# Mutating a minibinder against a Sphingomonas SDR oxidoreductase

Target, an SDR family NAD(P)-dependent oxidoreductase from Sphingomonas: MNGTAVVVGASEGIGAAIEAALIDEGAHGKVYGFARDRAGPERIDSLDEASIAAAAAHVGAGPAPSLVVIATDTGGVDHPSIADISREALERAFAINAIGPALVAKHFLPLLPTTGTPLLVMISGRDGSITDNRLGGGYARRASRAALTMLVKTLAIESTRAARRAVIVAIDPGNPADPERAALQILDGIEALGVRDSGKFLSWDGTEIAP

Starting minibinder, 94 residues: GTEERIDELNDERADLIEQIVDLTVEEYEIFAANPPDDPEAKAELKAIYREIDALYARLKDVLFEYSALSGEHLSDEDISQKIRDEAKARFAAQ

Folding the sequences together gives this model.
């Protein structure tokens, strides 16, 4: 597997681990790691569309990316009860977990090659499955991740109708021991993906998660 | 009755946690003993990860029923972090 790889959300957590694993693997000629706290051409704030457009122009000046991973996540605080929700927490979760990834896809999808099996991977979580939701709670995270699943499906349908080769998926990293292990599982799992998988919500092992 | 079922759920939760900790220690052992691209190690790790996922799914069922009977909410994310911390500590200690 050659060409360029892109990781958005590379400062910490699973995004940092994926960037590190891609660099260590050495299969891509160039690995771009973008994050909000980076400087100059390496900066993406996913809520600042101009920064996304600038990063895409930077990558587009070089070899086409065969892999784009979007690993932005609000993390953190969520509420167990409807009484505890806040507008601010919901808005932030949607902005980071759904809207930002969609805007990244808007600018980076056109850069993907028209041959091979380029991948656009959105890191999500099983807690965004409506079907799998048994525990409740987690209003902002669950709702925003469910929105991401719909965006991935809708984008995949449009991409296929436009005859793009890109395979667009959402992936639940599962329950690995640490972010470095999660990164290796995801990178191993995406090697097997093909056009028939585009639009799916997948577990790390390639098993489809009901939306 | 209800108190007996809550006790059973607490026992099952503790047993599930111990199983997941044991498997997570095994994950660390395999990762430490093998290069990251070793095909047999990768297959063994995948089998362990699937077992861990199944145990977490069962844990979620236990937590759901516990909450319904007791009114108390236990955080599965807090539990999973404690599991990882315990497994890491056990691996480091041998």
């Amino acid at each position: 597997m050659n060409g360029t790889a892109v990781v958005v959300g590379a400062s910490e957590g699973i995004g940092a681990a994926i960037e590190a694993a891609l660099i260590d693997e050495g299969a891509h000629g160039k690995v771009y790691g973008f994050a909000r706290d980076r400087a100059g051409p390496e900066r993406i704030d996913s809520l600042d569309e101009a920064s996304i457009a600038a990063a895409a122009a930077h990558v587009g000046a070089g070899p086409a990316p065969s892999l784009v991973v979007i690993a932005t996540d609000t993390g953190g605080v969520d509420h167990p009860s409807i009484a505890d929700i806040s507008r601010e927490a919901l808005e932030r979760a949607f902005a980071i977990n759904a809207i930002g990834p969609a805007l990244v896809a808007k600018h980076f999808l056109p850069l993907l090659p028209t041959t091979g099996t380029p991948l656009l991977v959105m890191i999500s979580g099983r807690d965004g499955s409506i079907t799998d939701n048994r525990l409740g709670g987690g209003y902002a995270r669950r709702a925003s991740r469910a929105a991401l699943t719909m965006l991935v499906k809708t984008l995949a349908i449009e991409s296929t109708r436009a005859a793009r080769r890109a395979v667009i998926v959402a992936i639940d990293p599962g329950n690995p021991a640490d972010p470095e292990r999660a990164a290796l599982q995801i990178l191993d799992g995406i090697e097997a993906l093909g056009v028939r998988d585009s639009g799916k919500f997948l577990s790390w092992d390639g098993t489809e998660i009901a939306p | 009755g209800t108190e007996e079922r809550i006790d059973e759920l607490n026992d099952e939760r503790a047993d599930l946690i111990e199983q997941i900790v044991d498997l997570t220690v095994e994950e660390y052992e395999i990762f430490a003993a093998n290069p990251p691209d070793d095909p047999e190690a990768k297959a063994e790790l995948k089998a362990i990860y699937r077992e861990i996922d199944a145990l977490y799914a069962r844990l979620k069922d236990v937590l759901f029923e516990y909450s319904a009977l007791s009114g108390e909410h236990l955080s599965d994310e807090d539990i999973s972090q404690k599991i990882r911390d315990e497994a890491k500590a056990r691996f480091a200690a041998q």

The site combines target loops with part of a helix. In the starting design, binder helix 1 rests on target Ala177, Arg181 and Leu184. Helix 2 runs from target Asp188, Trp204 and Asp205 past Asn175 to Arg134 and Leu135, while helix 3 reaches target Leu135, Arg141 and Ala177.

Every structure and binding outcome here is a computational prediction, not a measurement. Each candidate is made from, and compared with, the parent, meaning the best design so far.

## 1. D53S

Predicted affinity after D53S decreases sharply relative to the parent. Binder Asp53, on helix 2, hydrogen-bonds to target Asn175 and Trp204, whereas the serine variant cannot be placed reliably. Serine may be too short to keep these bonds, and it also lacks the charge.

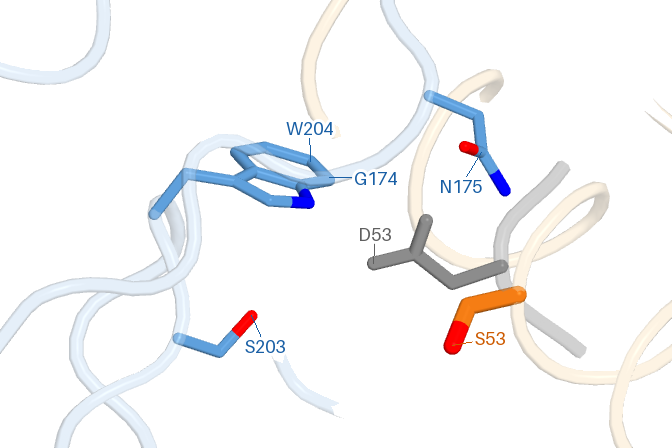
D53S, with the old side chain in gray, the new one in orange, and target Gly174, Asn175, Ser203 and Trp204 in blue. Throughout, dashed lines are the polar contacts of just the one model drawn; the description keeps to bonds found in a majority of the models.

## 2. Y28K/D53E

The Y28K/D53E variant shows better predicted binding and becomes the parent. On binder helix 1, Lys28 keeps tyrosine's contact with target Ala177 and adds a salt bridge to target Asp178. Binder Glu53 loses the hydrogen bond to target Asn175 but still bonds to Trp204, and now lies against it. The added charge pair plausibly helps, though the two mutations' effects cannot be separated.

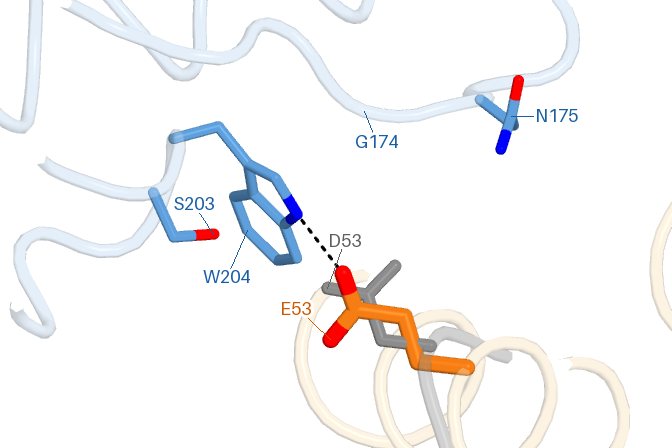
D53E beside target Gly174, Asn175, Ser203 and Trp204.

## 3. F64Y

F64Y is a predicted regression from the parent. Either ring at this helix 2 position leans on target Arg134, and the added hydroxyl finds no hydrogen bond to the target. The contacts do not explain the decline.

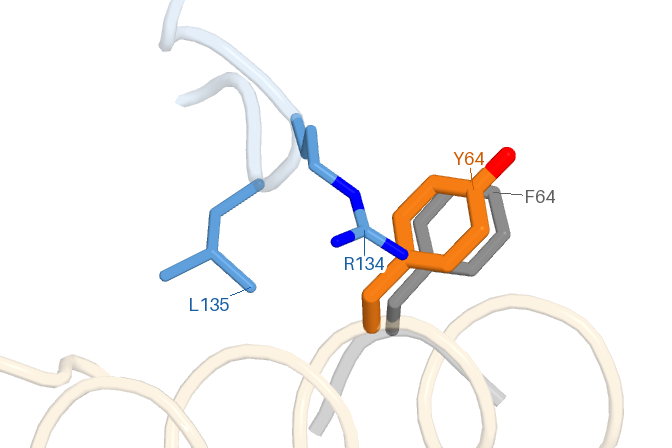
F64Y with target Arg134 and Leu135.

## 4. F31K/L45D

The F31K/L45D candidate is modelled as a worse binder than the parent. Binder Phe31, on helix 1, covers target Glu180, Arg181 and Leu184, while lysine only grazes the latter two. On binder helix 2, Asp45 keeps leucine's contact with target Arg181 and adds a salt bridge to it. The binder also shifts, and the new charge pair apparently cannot offset the lost packing.

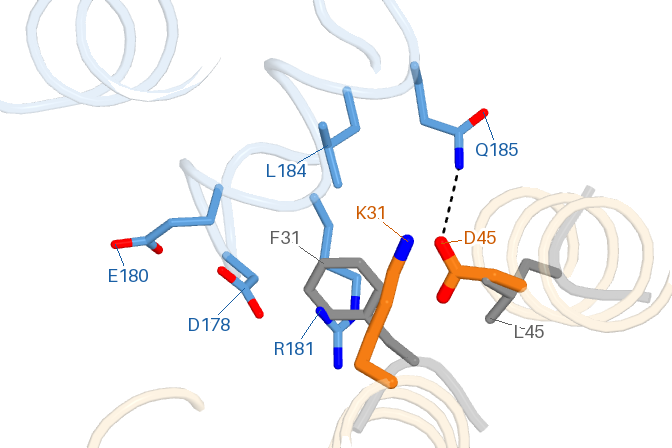
F31K/L45D near target Glu180, Arg181 and Leu184.

## 5. T24F/K28W/R84L

With T24F/K28W/R84L in place, predicted binding falls steeply, and no dependable complex emerges. In the parent, binder Thr24 and Lys28 touch target Ala177, Lys28 pairs with target Asp178, and Arg84 on binder helix 3 hydrogen-bonds to target Asn175. The replacements give up these polar groups, and the large rings may crowd the target loop.

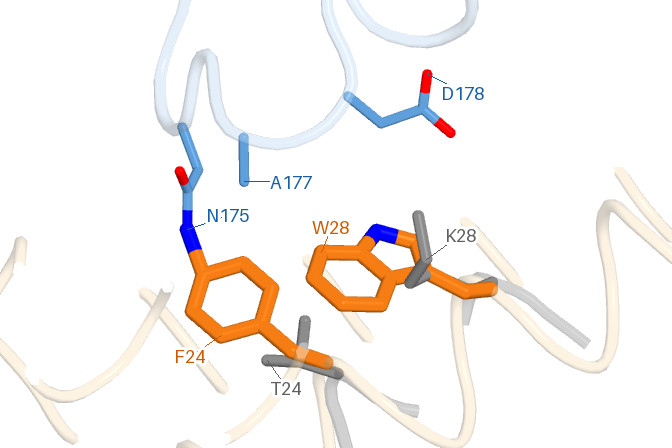
T24F/K28W near target Asn175, Ala177 and Asp178.

## 6. T24K/R50E/H73P

Computed affinity decreases greatly following T24K/R50E/H73P, leaving the binder's placement uncertain. Arg50 on binder helix 2 forms a salt bridge with target Asp205 in the parent, so glutamate could be repelled there. Lysine may also fit poorly beside target Ala177. Binder His73 hardly meets the target, but proline could distort its loop.

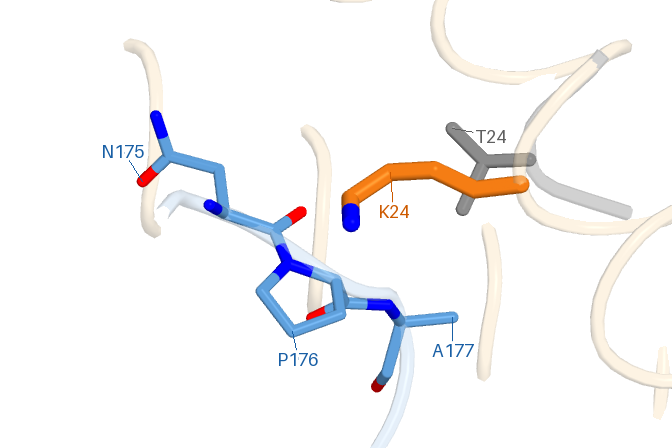
T24K, laid onto the parent's pose, with target Asn175, Pro176 and Ala177.

## 7. K60I/F64D

The K60I/F64D variant shows much poorer predicted binding and has no trustworthy docked arrangement. On the parent's helix 2, Lys60 rests against target Leu135 and Phe64 against target Arg134. Aspartate might seem a natural partner for arginine, but it removes a broad ring surface, while isoleucine has less reach than lysine. Either loss could matter.

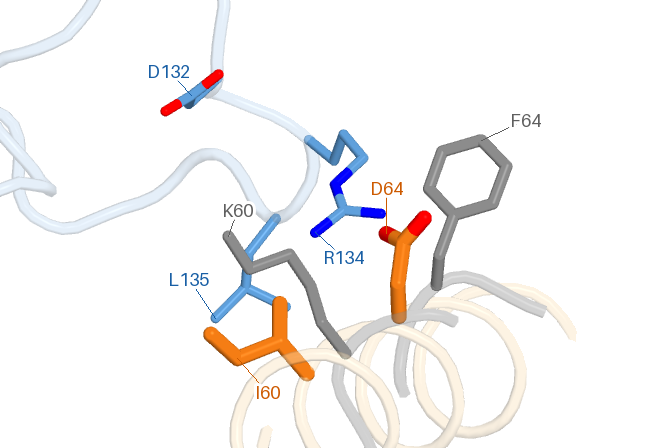
K60I/F64D beside target Asp132, Arg134 and Leu135.

## 8. F31M

F31M is a large predicted regression. Binder Phe31 sits against target Glu180, Arg181 and Leu184, but with methionine the binding mode is unresolved. This single mutation suggests that hydrophobicity is not enough, and that this patch prefers a flat, rigid ring.

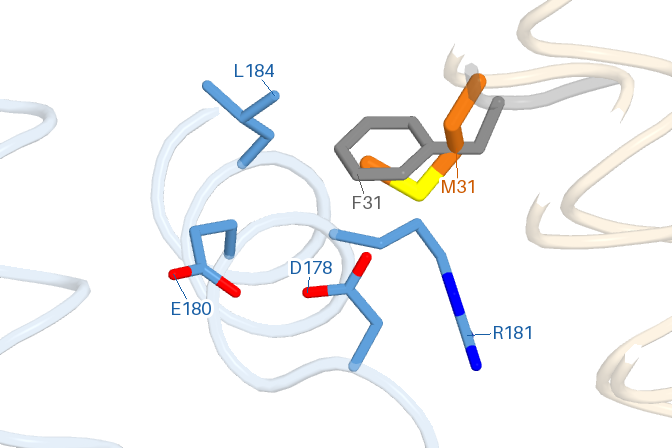
F31M with target Asp178, Glu180, Arg181 and Leu184.

## 9. L45Q/F64Q

The L45Q/F64Q candidate is expected to be a far worse binder than the parent, and it cannot be positioned with confidence. Binder Leu45 and Phe64 offer nonpolar surfaces to target Arg181 and Arg134, respectively. Polar, flexible glutamine probably supports that packing less well at one or both positions.

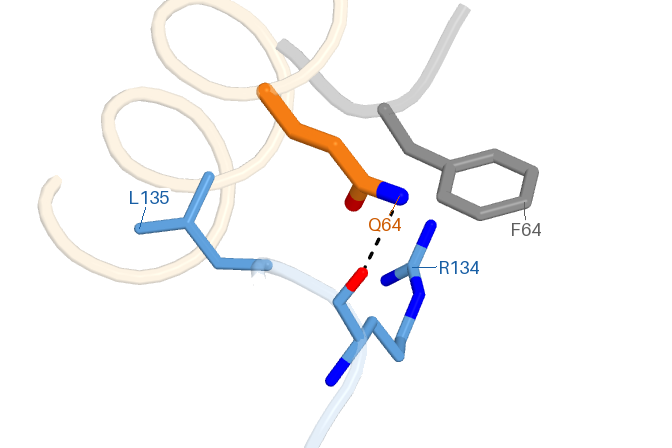
F64Q beside target Arg134 and Leu135.

## 10. T24W/E27R

With T24W/E27R in place, modelled binding falls sharply, and the complex is poorly defined. Glu27, on the parent's helix 1, forms a salt bridge with target Arg181, so arginine would bring like charges together. Tryptophan may also be too bulky where binder Thr24 meets target Ala177.

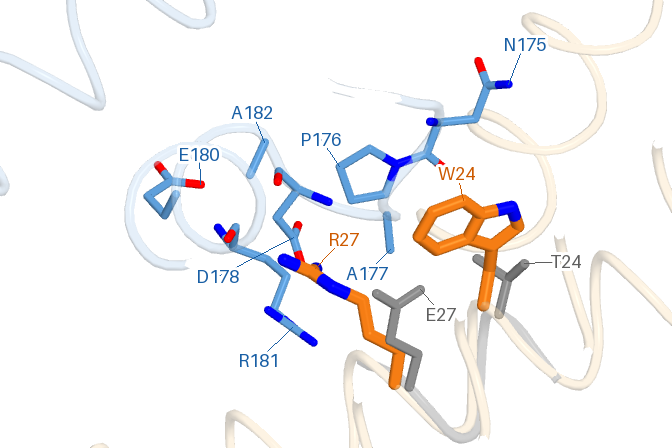
T24W/E27R, laid onto the parent's pose, near target Ala177, Asp178 and Arg181.

## 11. Y49F/F64Y/H73L

Predicted affinity increases following Y49F/F64Y/H73L, and all three mutations carry forward. On binder helix 2, Phe49 gives up tyrosine's hydrogen bond to the target Asn175 backbone but stays against target Gly174, Asn175, Pro176 and Trp204. Binder Glu53 now bonds to that asparagine, including its backbone, instead of to target Trp204. Removing the hydroxyl may free this spot for the glutamate.

In the binder loop, Leu73 settles against target Pro80 and Leu135, which histidine only brushes, and binder Tyr64 also reaches target Leu135. Since F64Y alone is unfavorable in candidate 3, the gain probably comes from the other mutations or from the combination.

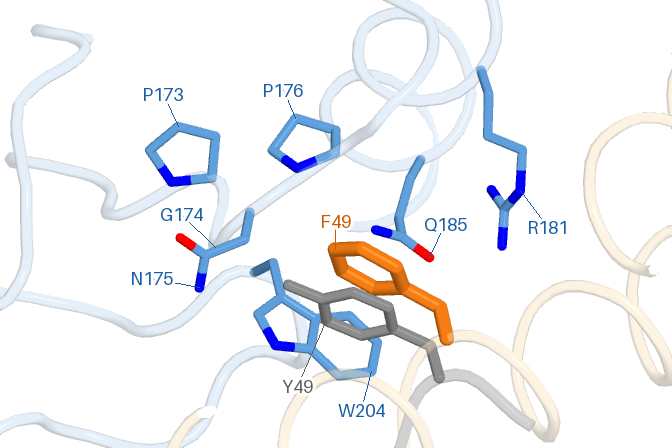
Y49F among target Gly174, Asn175, Pro176, Gln185 and Trp204.

## 12. P36F/E53N/L63E

The P36F/E53N/L63E variant shows far poorer computed binding, with no reliable placement. Shorter, neutral asparagine may not sustain binder Glu53's hydrogen bonds to target Asn175. On binder helix 2, a charge replaces Leu63 against nonpolar target Leu135. Binder Pro36 only skims target Leu184 but may shape its own loop, so any of the three could contribute.

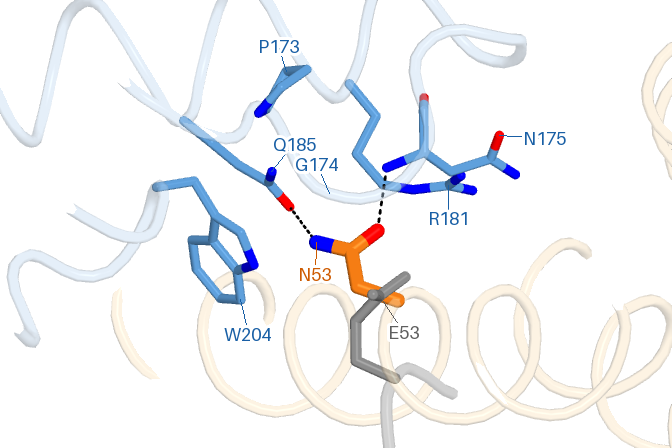
E53N near target Gly174, Asn175 and Trp204.

## 13. E77R

E77R is a predicted improvement and becomes the parent. Glu77, on binder helix 3, forms a salt bridge with target Arg141 but lies near negatively charged target Asp127. Arginine hydrogen-bonds to the target Gly76 backbone and contacts target Asp78, while still touching Arg141. These gains, with relief of the acid-acid repulsion, appear to outweigh the neighboring positive charges and the loss of salt bridges from binder Glu77 and Asp76 to target Arg141.

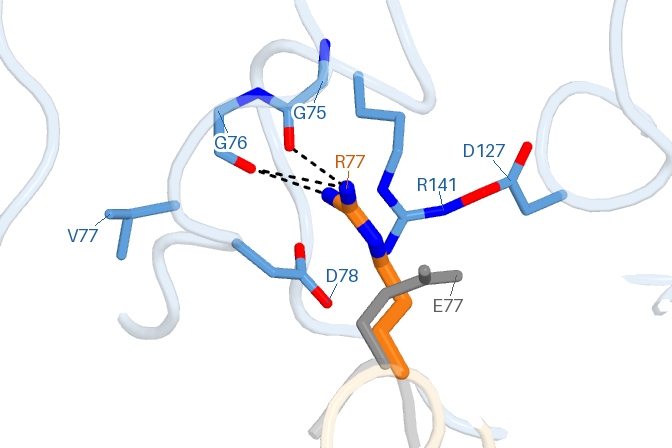
E77R with target Gly76, Asp78, Asp127 and Arg141.

## 14. E53D/Y64M

The E53D/Y64M candidate is modelled as a much worse binder than the parent. Binder Asp53 hydrogen-bonds to target Trp204 but loses glutamate's hold on target Gly174 and Asn175. Binder Met64 still touches target Arg134 and adds Leu135. The acid's shorter reach is a likely cause, although losing the ring at binder position 64 may also matter.

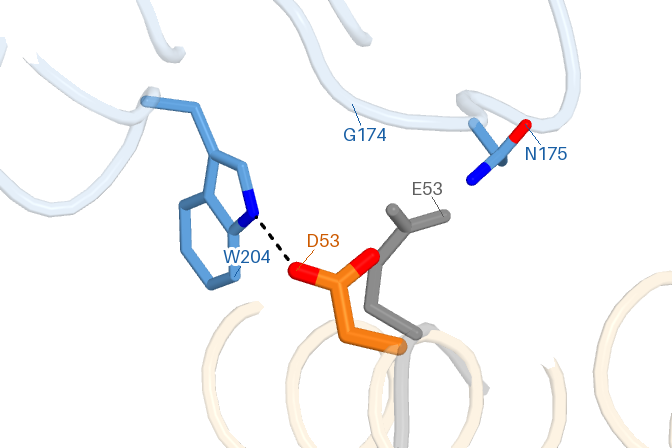
E53D beside target Gly174, Asn175 and Trp204.

## 15. K28R

With K28R in place, predicted binding falls. Binder Arg28 keeps lysine's salt bridge to target Asp178, and also touches target Ala177 and hydrogen-bonds to its backbone. Binder Phe49 loses contact with target Arg181, but the contacts give no clear explanation for the result.

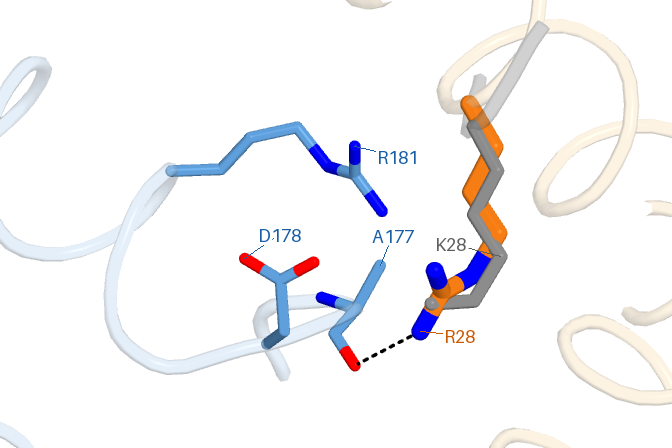
K28R with target Ala177, Asp178 and Arg181.

## Final design

Candidate 13 is the best overall. It carries Y28K/Y49F/D53E/F64Y/H73L/E77R, has a confidently modelled interface, and is predicted to bind far better than the start.

Final sequence: GTEERIDELNDERADLIEQIVDLTVEEKEIFAANPPDDPEAKAELKAIFREIEALYARLKDVLYEYSALSGELLSDRDISQKIRDEAKARFAAQ

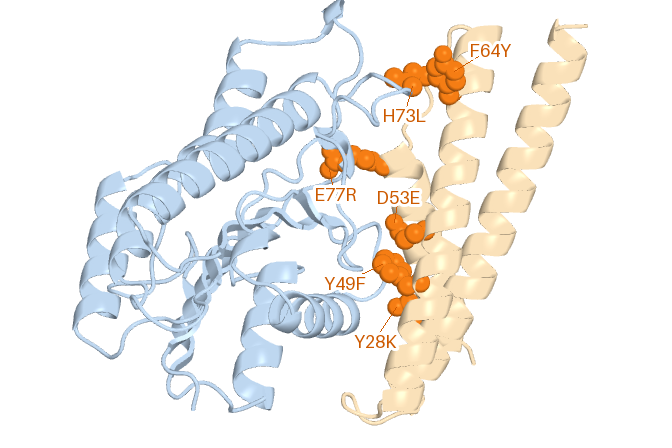
The final complex, with the target in pale blue, the binder in pale orange, and side chains that differ from the start as orange spheres.

## What this target wants from a binder

At the center of the site, the predictions favor binder Phe49 and Glu53 against the target's Gly174–Pro176 loop and Trp204, pairing a ring with a long acid. They also favor binder Phe31 over target Arg181 and Leu184, with nonpolar Leu45 nearby. Around target Arg134 and Leu135, the preferred designs have an aromatic residue at binder position 64 and leucine at 73.

Charged side chains surround this packing. The best model pairs binder Glu27 with target Arg181, binder Lys28 with target Asp178, and binder Arg50 with target Asp205. At binder position 77, arginine reaching target Gly76 and Asp78 is favored over glutamate.

The predictions disfavor shortening binder residue 53 or removing the ring at 31. Combined mutations also warn, less specifically, against bulk at binder position 24, charge reversal at 27 or 50, and nonaromatic residues at 64. An extra salt bridge or hydrogen bond does not by itself ensure better predicted binding.